# Interface mutations in a minibinder against a Gallaecimonas acetyltransferase

The surface covered by the binder consisted of several β-strands and their neighbouring loops, with hydrophobic side chains exposed among charged ones. It belonged to the [ribosomal protein bS18]-alanine N-acetyltransferase of Gallaecimonas. Every structure and binding outcome here came from computation rather than experiment.

Target sequence: MTFSTASPADLPALQFIESHQDYPWSETQLASCFGEGYRVRLLWQDNLTVGFSICQRVLDESTLFNICVLPACRGLGFGKLLMDDLIVEARAAGDSAIFLEVRASNSEAIGLYRRMGFEEVGRRKGYYPTVSTREDALVMRFSLDKV

Starting binder sequence: RVVRTATAVFVDADGEEHRVTLLLMSDGKIKVRVNGDPAALSRRLFSDLDNRERLKAIADELR

A model of the two together, with the target as the first chain:
Amino acid sequence: MTFSTASPADLPALQFIESHQDYPWSETQLASCFGEGYRVRLLWQDNLTVGFSICQRVLDESTLFNICVLPACRGLGFGKLLMDDLIVEARAAGDSAIFLEVRASNSEAIGLYRRMGFEEVGRRKGYYPTVSTREDALVMRFSLDKV
Amino acid sequence: RVVRTATAVFVDADGEEHRVTLLLMSDGKIKVRVNGDPAALSRRLFSDLDNRERLKAIADELR
């Protein structure tokens, strides 16, 4: 397993992985994440891109905006690897915290984030659309202050 | 722990105004809040290069 930092040339790989999500970002949204403050990371298994993360740093704080693992690769600990990569970089950069938003129904992702040390710090009612209505977002935070 | 603060109004891509507060902490790090929420959750506001440059300028003056 290896990581690389994505460039705009990697947009097709991002789109391919993202297209398997229930609520995929548009090509324009993905393309907008290649600038100052952004960090897009690819996770490789041999010659295959199996997942990615998209993060933005604003001054001394970072936010995970999107994290995806190919459906066939889920349950293999790759989500944790992407999160570890983010935490290592945020710590090395001197961030005080990492934030994320997650659908309240995504119990597996929430469980992973909690095990890694993220804590719920807020809730945005009706933030995410669903097929028939809207769903709350949990706002979670990982503190780096003590290190 | 808060040493100094600065507040300014920023405009997003839709033309909506947001109150942005920078909090200089005693360890020299800055926390950023947009309408009370962490600024890092305001992707649209700070995807704008002009807004990012303005934020950095305010942070530099605050430090």

The third strand of the 63-residue binder made backbone hydrogen bonds to target D60 and E61. A long loop then crossed the target's strands, and the binder's helix rested against target L59. Each round mutated the template, meaning the best design up to that point.

## 1. I30K/S47Y

I30K/S47Y probably made a far worse binder. I30 had lain against target L59, and S47 had hydrogen-bonded to target Y38. A charge beside the leucine or a bulky ring in the loop may have been disruptive, but the variant could not be placed reliably.

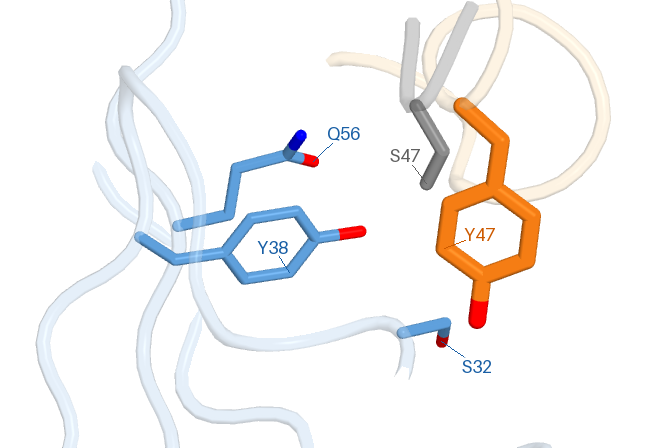
S47Y overlaid on the earlier pose near target S32, Y38 and Q56, with the old side chain gray, the new one orange and target residues blue. Each close-up shows one of several predicted models, with close polar atoms joined by dashes; the text counts only contacts that most of the models share.

## 2. P38E/L55P

The predicted consequence of P38E/L55P was a large loss of binding. P38 had contacted target F99, and L55 target L59. No dependable pose emerged, although glutamate is a poor partner for phenylalanine and proline tends to break helices.

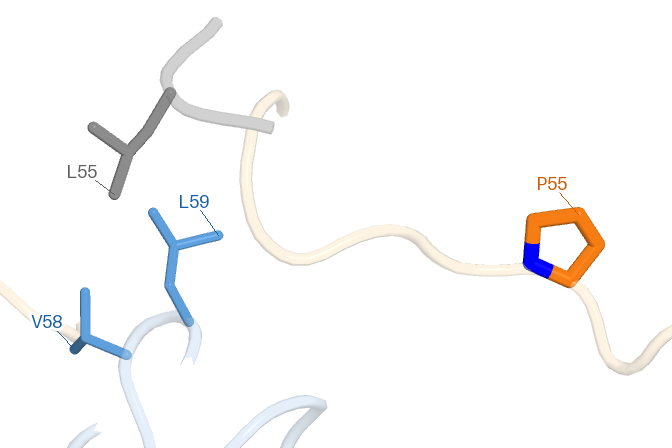
L55P overlaid on the earlier pose, beside target V58 and L59.

## 3. A40S/R43L

The A40S/R43L change hurt predicted binding. In the template, A40 touched target T63 and bonded to it through the backbone, while R43 lay against target W25 and F65. Arginine suits such aromatic surroundings, but the variant's uncertain placement left the cause open.

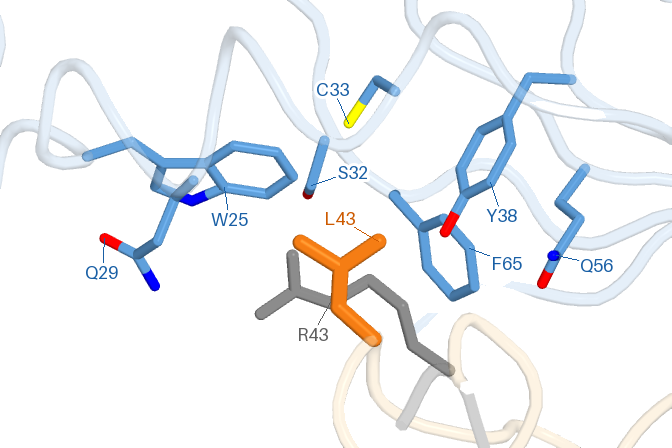
R43L among target W25, Q29, S32, C33, Y38, Q56 and F65.

## 4. L22Q/R63P

With L22Q/R63P, computed affinity fell sharply. L22 had only grazed target L59, whereas the terminal R63 had formed a salt bridge with target D60. Proline cannot supply that charge, and glutamine may have disturbed the binder's own packing, though no trustworthy pose was available to check.

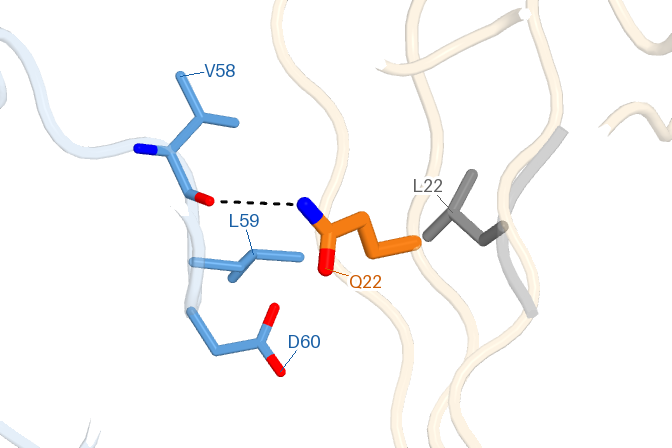
L22Q near target V58, L59 and D60.

## 5. R43L/F46L

R43L/F46L gave a worse predicted binder. L43 left target W25 and F65 and merely brushed target T63. L46 kept neither the packing on target V58 nor the backbone bond to target Q56. Binder V32, A40 and L41 also lost contacts, suggesting a disturbance well beyond the two mutated sites.

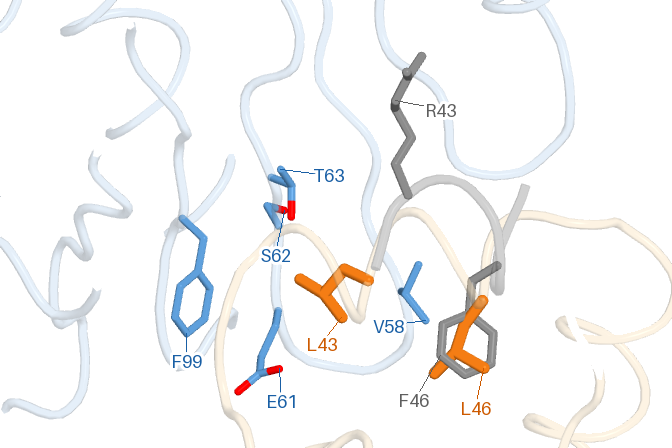
R43L/F46L near target V58, E61, S62, T63 and F99, with the old binder overlaid on the new pose.

## 6. R1E/R63N

R1E/R63N was expected to bind worse. R1 had scarcely reached target D145, while R63 had paired with target D60. Removing positive charge near these acidic residues was a plausible cause, but the complex could not be modelled with confidence.

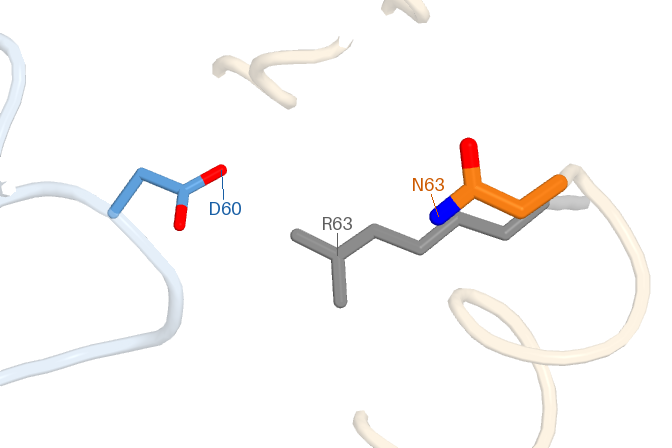
R63N beside target D60.

## 7. I30V/K56R/R63E

For I30V/K56R/R63E, the computed effect on binding was a loss. V30 preserved the contacts with target L59 and D60, and R56 skimmed target L59 as lysine had. E63 gave up the salt bridge to target D60, making charge reversal the likeliest cause. The starting design remained the template.

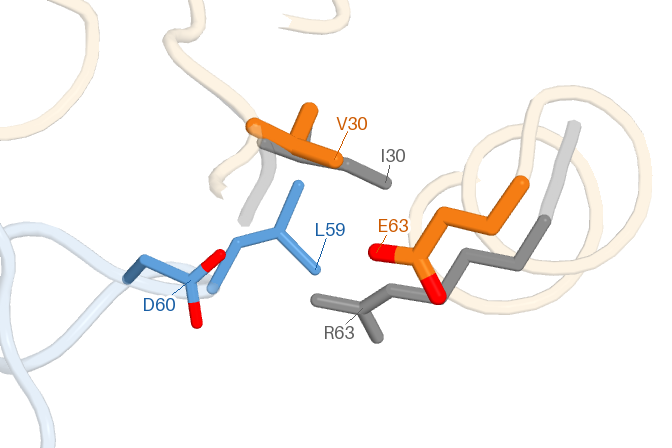
I30V and R63E with target L59 and D60.

## 8. K31H/A40P

The K31H/A40P change helped predicted binding and was carried forward. Position 31 stayed peripheral, trading a faint contact with target D145 for one with target S96. P40 left target T63 and settled against target F99, whose aromatic face suits a proline ring. Binder L22 gained packing on target L59, while binder L41 lost target V139. Proline may also have steadied the loop, although its contribution was not isolated.

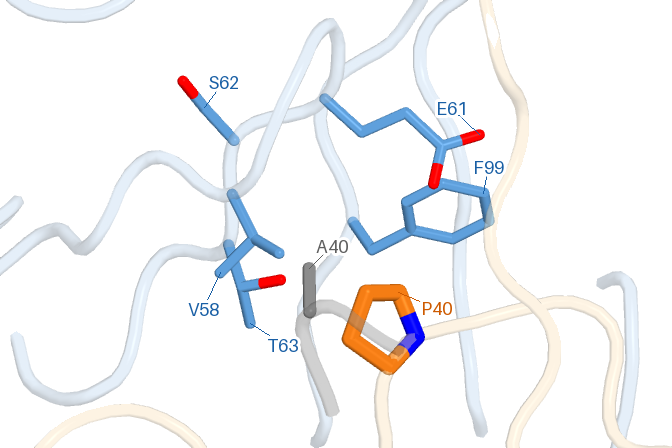
A40P among target V58, E61, S62, T63 and F99.

## 9. D37L/R52M

When the binder was modified through D37L/R52M, its modelled affinity rose, and this variant became the template. L37 replaced a salt bridge to target R124 with packing on the same residue. M52 stayed against target E36 but lost the hydrogen bond to the backbone of target R57, while binder K56 gained a salt bridge to target E36. The new packing and ion pair may have outweighed the polar contacts surrendered.

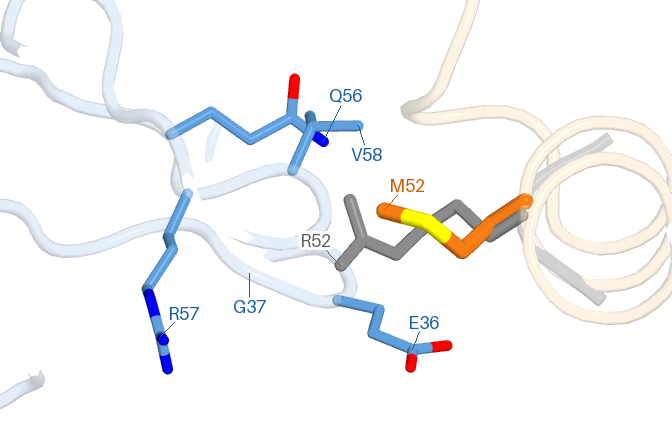
R52M near target E36, G37, Q56, R57 and V58.

## 10. I30M/R43M/S47A

I30M/R43M/S47A yielded a weaker binder in the prediction. M30 retained the contacts with target L59 and D60. M43 lost target W25 and F65 and hardly reached target Y127, and A47 touched target Y38 without a hydroxyl to bond to it. Gains at binder H31 and V32 apparently did not offset the losses in the loop.

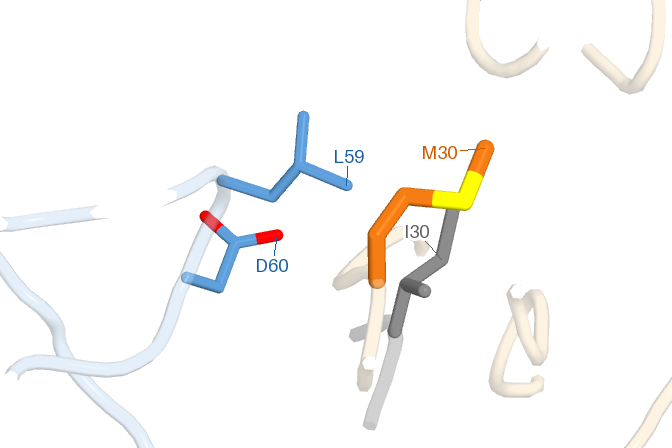
I30M beside target L59 and D60.

## 11. N35D/L41A/L49K

N35D/L41A/L49K was predicted to bind better and became the template. L41 had leaned on target R124, whereas the smaller A41 sat against target T63 and F65. D35 gained only a glancing contact with target R124, and K49 lost one with target E36.

Binder V34 added a backbone bond to target R124, binder S42 a hydrogen bond to target E101, and binder P40 packing on target E61, while binder A39, R43 and M52 each lost a contact. Alanine may have let the loop reseat, but the three mutations were not tested separately.

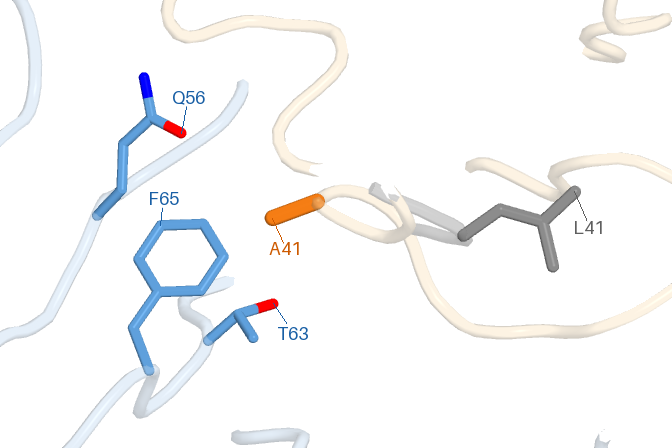
L41A near target Q56, T63 and F65, with the old binder overlaid on the new pose.

## 12. A41V/F46Y/R63L

A41V/F46Y/R63L brought a large loss in computed binding. V41 moved from target F65 to V58 and made a backbone bond to target T63. Y46 kept target V58 but lost the backbone bond to target Q56, and L63 abandoned target D60. Binder I30 also came off target L59, and the V34 backbone bond disappeared. A shifted loop and a missing salt bridge may both have contributed.

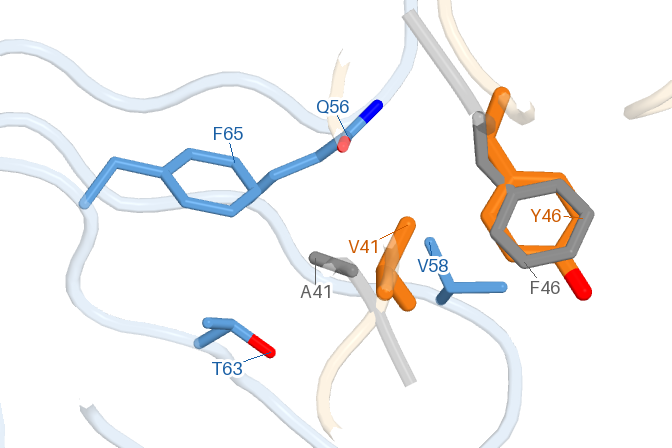
A41V and F46Y with target Q56, V58, T63 and F65.

## 13. T5S/V11T/R19T

The T5S/V11T/R19T change was about neutral for predicted binding and was not retained. These positions on the first two strands made no lasting target contact before or after, which probably explained their tolerance.

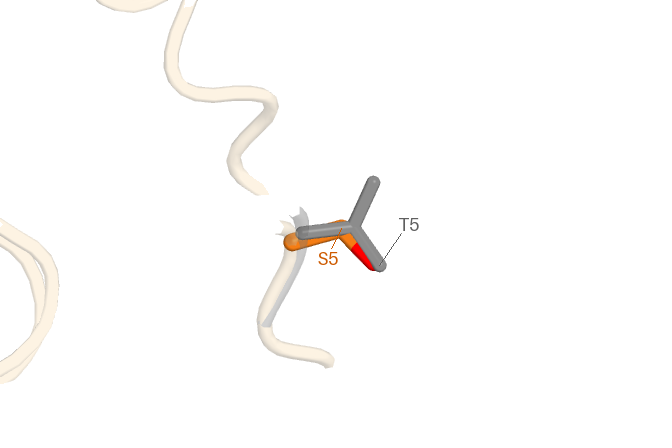
T5S, with no target residue near enough to draw.

## 14. R43K/R44N

With R43K/R44N, predicted affinity fell. In this template, R43 lay against target Y127 and formed a backbone bond with it, while R44 hydrogen-bonded to target S32 and rested on target F65. K43 kept only a faint contact, N44 kept none, and binder V34 and S42 lost hydrogen bonds. Arginine's reach and flat guanidinium group may have mattered beyond its charge.

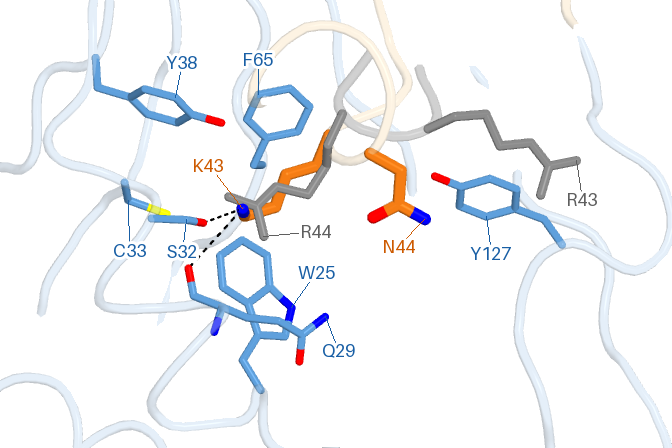
R43K/R44N among target W25, Q29, S32, C33, Y38, F65 and Y127.

## 15. L37Y/R44Q/S47Y

L37Y/R44Q/S47Y gave a poorer modelled binder. Y37 added hydrogen bonds to target E101 and R124 and packing on target V139. However, Q44 lost target S32 and F65, and Y47 touched target Y38 without bonding to it. The bonds from binder V34 to target R124 and from binder S42 to target E101 also vanished, so the new contacts may simply have displaced useful ones.

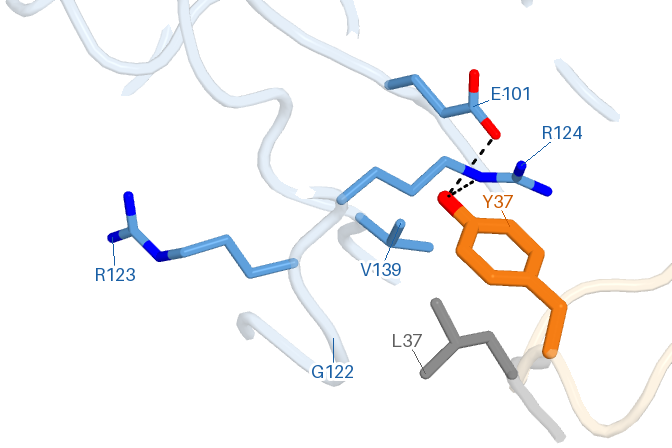
L37Y near target E101, G122, R123, R124 and V139.

## 16. H31E/P40L

H31E/P40L was expected to make a worse binder. H31 had lightly touched target E61, and E31 put a like charge beside it. L40 exchanged target E61 and F99 for target V58, and binder R44 lost its bond to target S32. Repulsion, a looser loop or both could have been responsible.

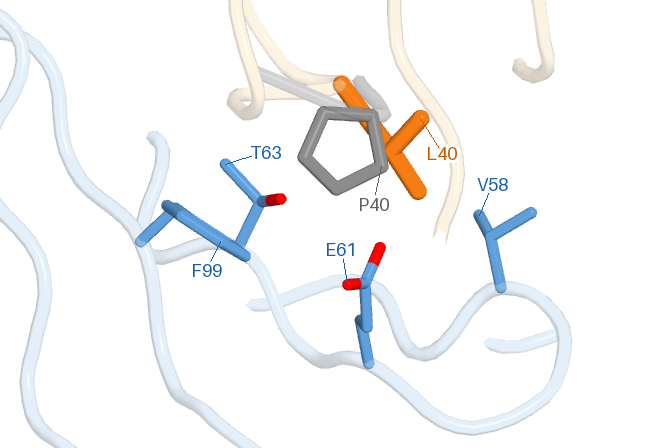
P40L among target V58, E61, T63 and F99.

## 17. D27S/I30T/L55F

The computed consequence of D27S/I30T/L55F was a large loss of binding. S27 removed a negative charge near target D145, T30 kept target L59 and D60, and F55 reached target V58 as well as L59. These contacts did not explain the result.

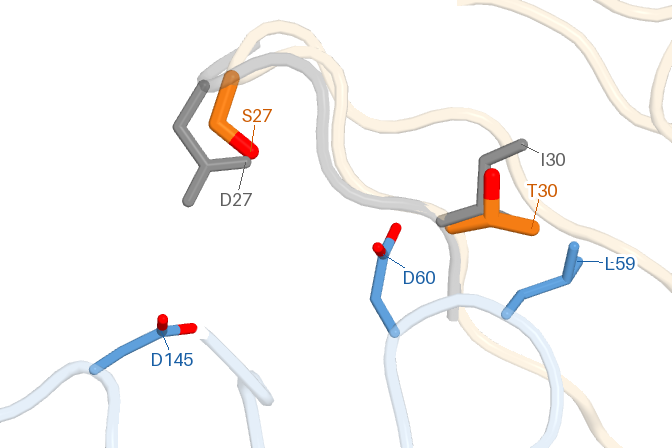
I30T and D27S with target L59, D60 and D145.

## The final design and the target's preferences

The best design came from round 11 and carried K31H/N35D/D37L/A40P/L41A/L49K/R52M. It was predicted to bind far better than the starting design, with a confidently modelled interface.

Final binder sequence: RVVRTATAVFVDADGEEHRVTLLLMSDGKIHVRVDGLPAPASRRLFSDKDNMERLKAIADELR

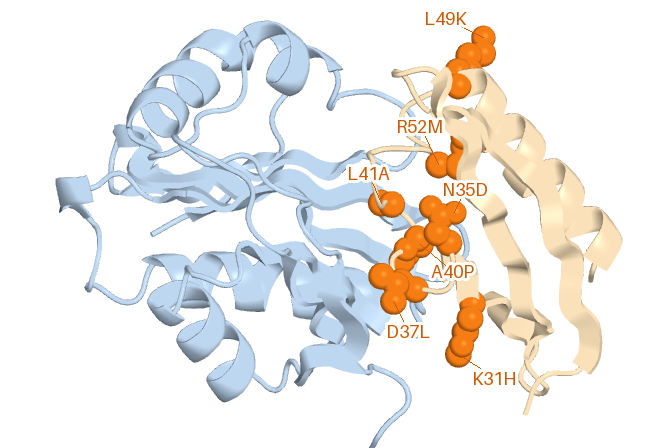
The final complex, with the target pale blue, the binder pale orange and side chains that differ from the start as orange spheres.

The predictions favored a strand bonded through the backbone at binder positions 30, 32 and 34 to target D60, E61 and R124, with aliphatic I30, L55 and A59 surrounding target L59. Positive side chains at binder positions 56 and 63 paired with target E36 and D60.

In the binder's loop, they favored leucine at 37 against target R124, prolines at 38 and 40 on target F99, and a small alanine at 41 against target T63 and F65. Serines at 42 and 47 supplied hydrogen bonds, arginines at 43 and 44 met target Y127 and F65, and phenylalanine at 46 covered target V58.

Because mutations came in groups, these individual preferences remained inferences. Predicted binding was weaker in every variant that replaced binder I30, R43, R44, F46, S47, L55 or R63, and the models also argued against an acid at position 31 or a proline within the helix.